Q: What surface of the target does the binder cover?

A: The target is a bacterial N-acetyltransferase, and the site combines its N-terminal stretch with nearby loops, helices and a strand. Every structure and binding effect here is a computed prediction, not a measurement.

Q: The target sequence is: MKGLLEDDVLRLRALEPEDLDLLYKWENDTELWEAGSGIAPFSRKILWDYIENYSPDIYAAKQLRLMIVLKSTDEAVGTLDLYDFDPDNRRAGIGILIDRAHSGKGYGSRALNLAVVYARRFIEMHQLWAVVAIDNGASLSVFRKSGFKICGRLRSWLRRCSTYVDAYVLQHLAD

The starting 68-residue minibinder is: SIEDKEVALIGVKEKDAKKILRFLEDNGIKPENVALIGAAEKDKVSVIMNRKRYLFDLETETLVEVPR

Does the binder mutation Lys18→Arg, in the first helix, weaken or strengthen binding?

A: The starting design has no reliable pose, so Lys18 has no assignable partners. Predicted binding holds steady. The placement stays uncertain, and the start remains the baseline.

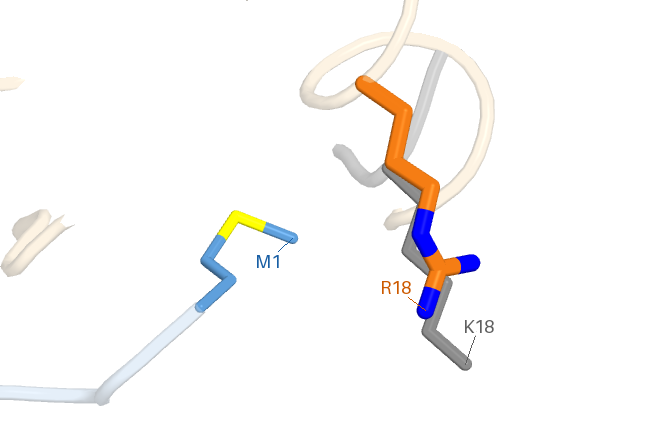
Binder Lys18→Arg with target Met1, showing the old side chain in gray, the new in orange and the target in blue. These views use one predicted model apiece and draw its polar contacts as dashes; the text goes by what most predictions agree on, which may be fewer bonds.

Q: What is the verdict on Lys5→Val, in a binder loop?

A: Unfavourable; predicted binding goes down. Neither version docks convincingly, so contacts cannot explain why.

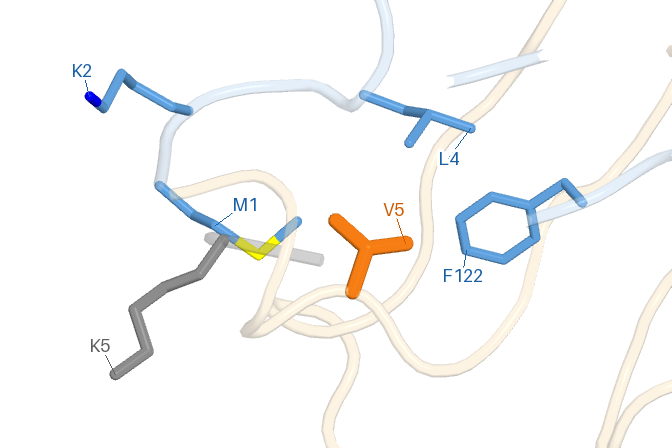
Lys5→Val with target Met1, Lys2, Leu4 and Phe122, the old binder overlaid on the new pose.

Q: Is Val7→Met with Ile48→Arg, in the binder's first and third strands, better or worse than the baseline?

A: About the same, as modelled. The pose is still unresolved, and neither mutation is kept.

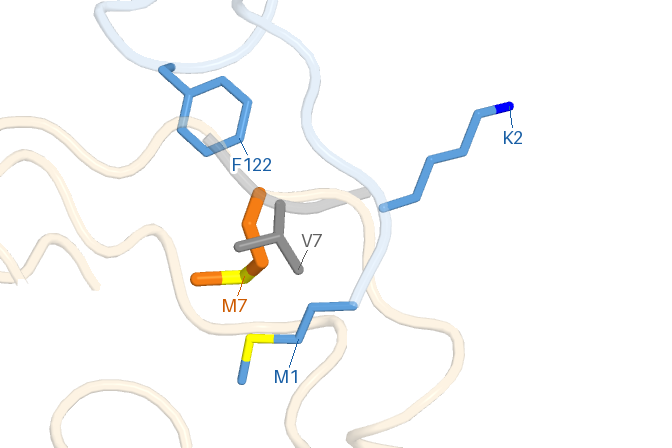
Val7→Met with target Met1, Lys2 and Phe122.

Q: Would Ile48→Arg alone make a stronger or weaker candidate?

A: Weaker, the prediction suggests. Met7 may offset this cost in the previous step, but no dependable pose shows how.

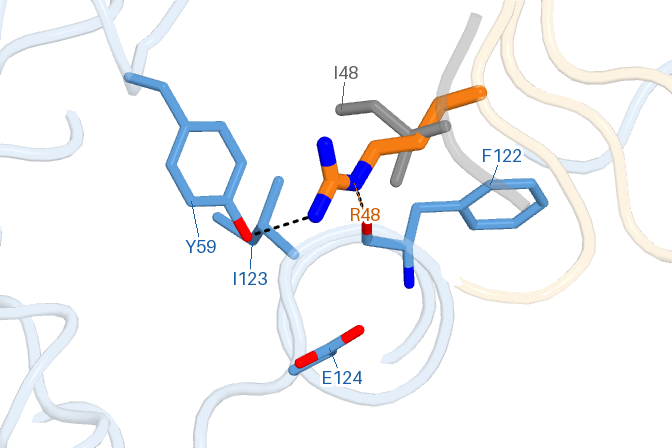
Ile48→Arg with target Tyr59, Phe122, Ile123 and Glu124.

Q: Does Ile48→Leu, with Arg53→Lys in the fourth strand, improve complementarity?

A: Yes, predicted binding improves greatly, and this becomes the baseline. A defined pose emerges, with binder Leu48 against target Tyr59 and binder Lys53 in a salt bridge with target Asp57. A hydrocarbon beside a ring and a positive charge beside an acid plausibly anchor it, though the mutations' contributions cannot be separated.

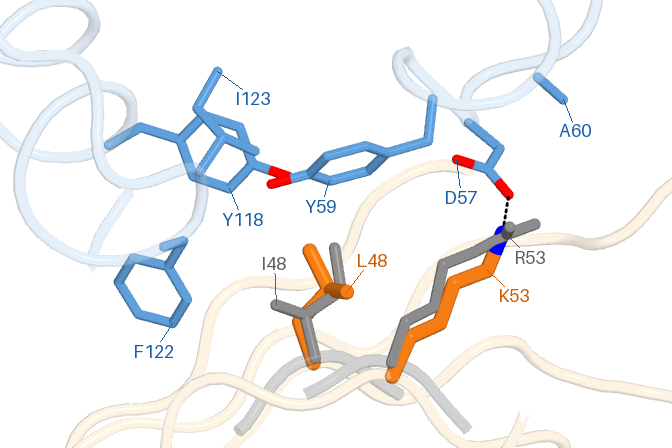
Ile48→Leu and Arg53→Lys with target Asp57, Tyr59, Tyr118 and Phe122.

Q: In which direction do Ala35→Leu and Ile37→Gln, in the second strand, plus Lys53→Arg push binding?

A: Beforehand, Ala35 touches target Phe122, Ile37 rests on target Pro56 and Asp57, and Lys53 pairs with that aspartate. The prediction moves sharply downward. Leu35 reaches target Tyr118 and Phe122, Gln37 hydrogen-bonds to Tyr118 and Pro56's backbone, and Arg53 trades the salt bridge for contact with target Tyr59.

Elsewhere, binder Ala8 loses Tyr118, and binder Glu41 approaches the like-charged Asp57. This rearrangement may cost more than the new bonds repay.

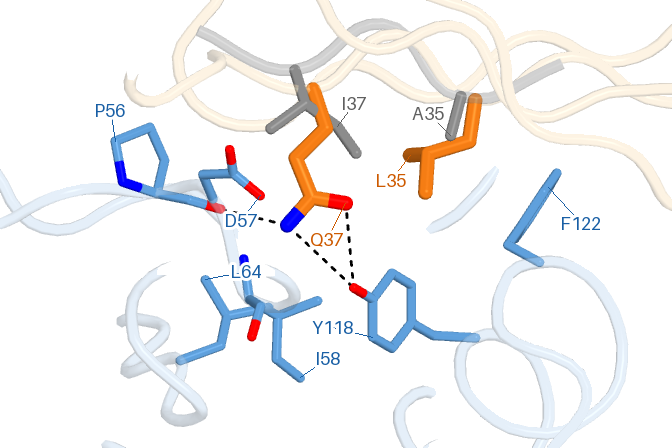
Ile37→Gln and Ala35→Leu with target Pro56, Asp57, Tyr118 and Phe122.

Q: Do Ile37→Gln, Glu41→Asp and Lys53→Arg together weaken or strengthen binding?

A: Ile37 and Lys53 start as before, while Glu41, in a loop, has no consistent partner. Modelled binding weakens greatly. Arg53 keeps the salt bridge this time, and Asp41 stays unengaged. Gln37 bonds to target Tyr118 but leaves Pro56. A polar amide may suit this spot poorly, although Arg53 is also common to both steps.

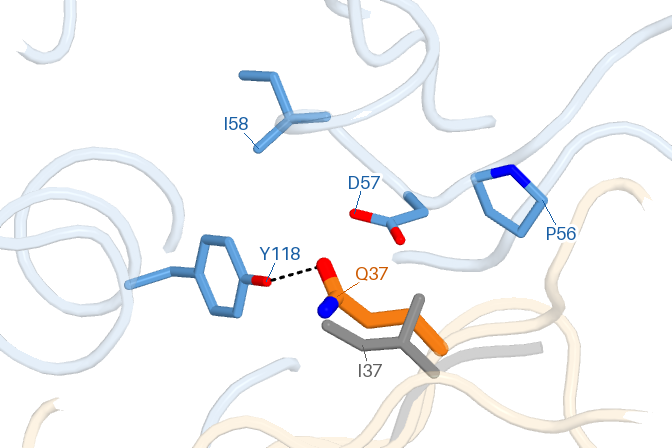
Ile37→Gln with target Pro56, Asp57, Ile58 and Tyr118.

Q: What verdict does Ile37→Phe get on its own?

A: It replaces the isoleucine lying on target Pro56 and Asp57, and the prediction is unfavourable. Phe37 touches the same residues, suggesting that shape matters as well as hydrophobicity.

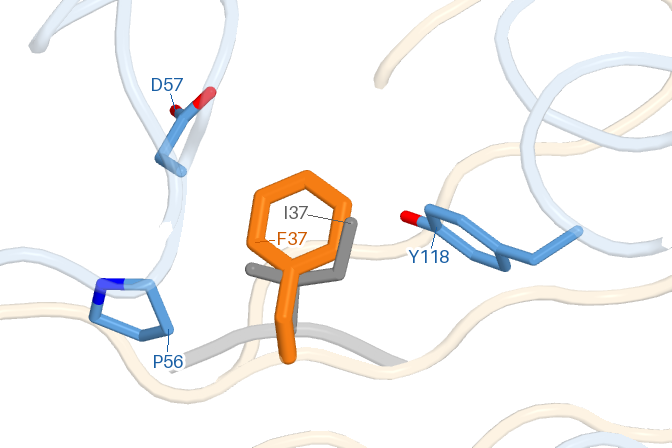
Ile37→Phe with target Pro56, Asp57 and Tyr118.

Q: Is Ile37→Phe with neighbouring Gly38→His better, worse or the same as the baseline?

A: Gly38 only grazes target Pro56 and Asp57, where Ile37 sits. The pair is predicted to be worse. Phe37 retains both partners and His38 settles against Pro56, apparently without compensating for the phenylalanine.

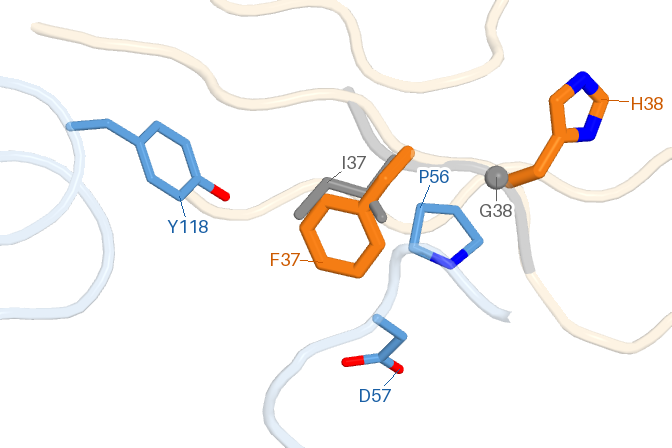
Ile37→Phe and Gly38→His with target Pro56, Asp57 and Tyr118.

Q: Would Lys5→Tyr, Gly38→His and Arg68→Lys make a stronger or weaker candidate?

A: Lys5 has no lasting contact, and Gly38 very little. Arg68, the binder's C-terminal residue, leans on and hydrogen-bonds to target Tyr59 and forms a salt bridge with target Glu124. The variant is predicted to be stronger and becomes the baseline.

Binder Tyr5 and Val7 gain backbone hydrogen bonds with target Lys2. His38 merely brushes Pro56, and Lys68 keeps the packing and salt bridge without the hydrogen bond. Strand-like backbone pairing may explain the gain, but no mutation is isolated.

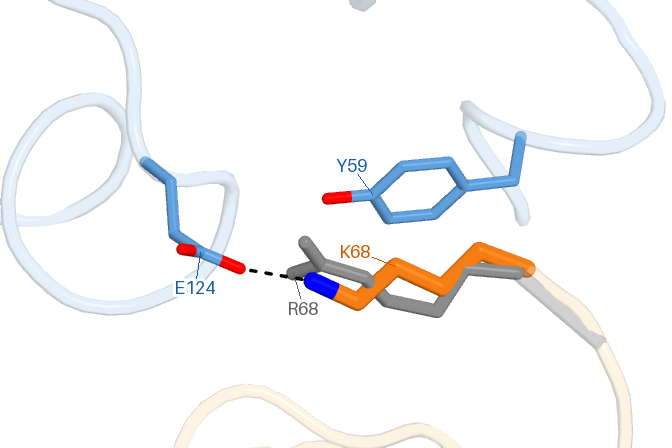
Arg68→Lys with target Tyr59 and Glu124.

Q: Does Leu9→Tyr, in the first strand, improve the fit?

A: Leu9 lightly touches target Met1 and Leu5. With tyrosine, computed binding is far worse, and the pose becomes unreliable. The larger ring may crowd the strand that pairs with the target.

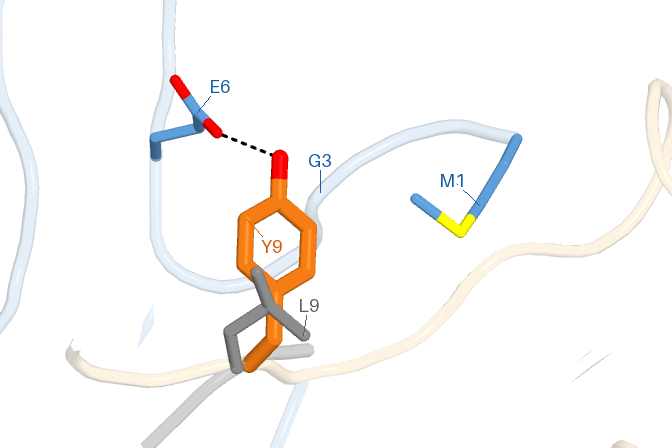
Leu9→Tyr with target Met1, Gly3 and Glu6.

Q: Which way does Met49→Ala, in the third strand, push binding?

A: Met49 has no regular contact with the target. Predicted binding falls steeply, and the placement turns uncertain. Interface contacts do not explain this; perhaps methionine supports the binder's own fold.

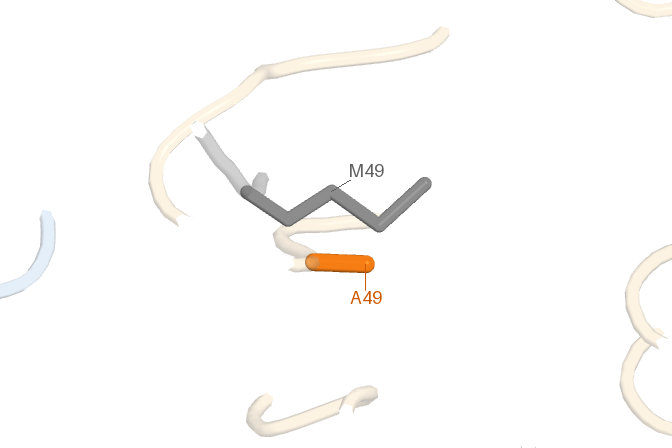
Met49→Ala, with no target residue near enough to draw.

Q: Does His38→Arg weaken or strengthen binding?

A: His38 just skims target Pro56. Arginine strengthens predicted binding and joins the baseline. It lies against Pro56 and forms a salt bridge with target Glu16, while binder Ile10 gains contact with target Leu64. Its length and charge probably let it engage an acid that glycine and histidine miss.

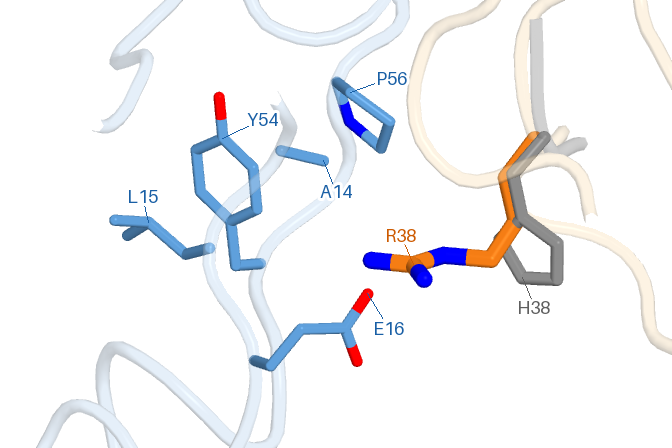
His38→Arg with target Ala14, Glu16, Tyr54 and Pro56.

Q: How would you judge Lys68→His?

A: Lys68 lies along target Tyr59 and pairs with target Glu124. The prediction is strongly unfavourable, with no trustworthy pose left. Histidine, shorter and mostly neutral, probably cannot sustain the salt bridge that lysine and arginine both make.

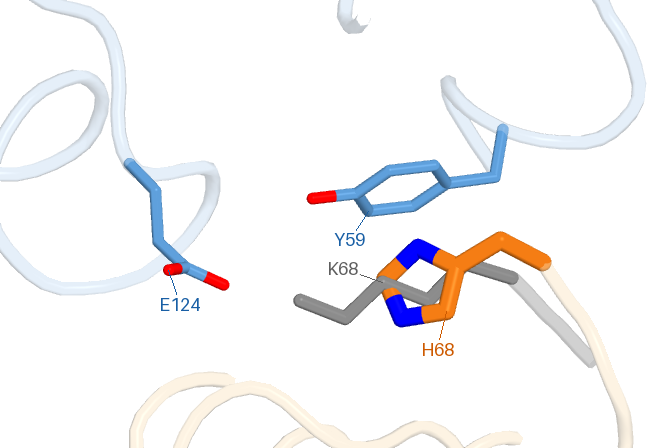
Lys68→His with target Tyr59 and Glu124, the variant overlaid on the earlier pose.

Q: Is Val7→Tyr with Val34→Asp, in the second strand, better, worse or the same?

A: Val7 touches target Met1 and pairs with the backbone of target Lys2 and Leu4, while Val34 grazes target Phe122. The variant is predicted to be far worse and loses its defined pose. Tyrosine may obstruct the pairing, or aspartate may destabilize its strand; either could be responsible.

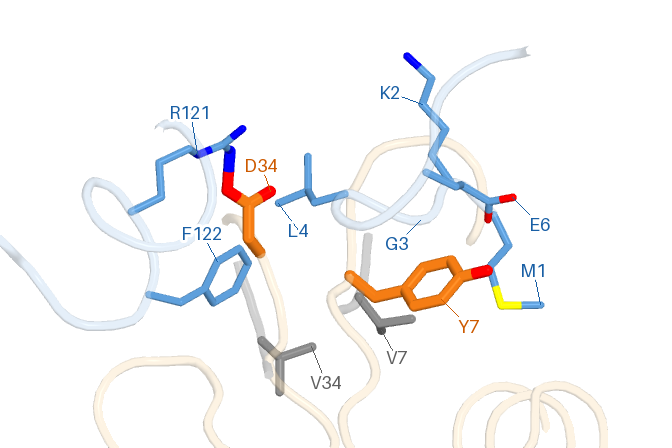
Val7→Tyr and Val34→Asp with target Met1, Lys2, Leu4 and Phe122.

Q: Which design is best overall?

A: The one carrying Lys5→Tyr, Gly38→Arg, Ile48→Leu, Arg53→Lys and Arg68→Lys. It has a confidently modelled interface and is predicted to bind far better than the start.

Its sequence is: SIEDYEVALIGVKEKDAKKILRFLEDNGIKPENVALIRAAEKDKVSVLMNRKKYLFDLETETLVEVPK

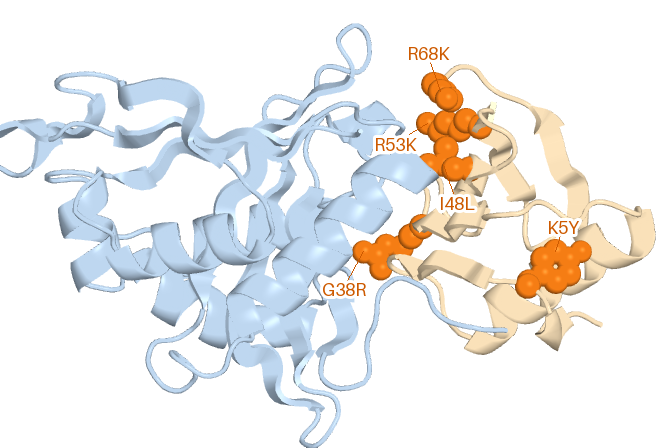
The final complex, with the target pale blue, the binder pale orange and changed side chains as orange spheres.

Q: What does this target want from a binder?

A: The predictions favour long, positive side chains facing its acids: binder Arg38, Lys53 and Lys68 opposite target Glu16, Asp57 and Glu124, respectively. They favour aliphatic packing, with binder Leu48 on target Tyr59, Ile37 on target Pro56, and Ala8, Ile10 and Ala35 across the target's Leu5, Tyr118 and Phe122 patch. Binder positions 5 and 7 supply backbone pairing with the target's N-terminus.

They disfavour phenylalanine at binder position 37, histidine at 68, and arginine alone at 48. Glutamine at 37, tyrosine at 7 and aspartate at 34 are suspect, though seen only in combinations. They also favour keeping binder Leu9 and Met49, which appear to matter despite little direct contact.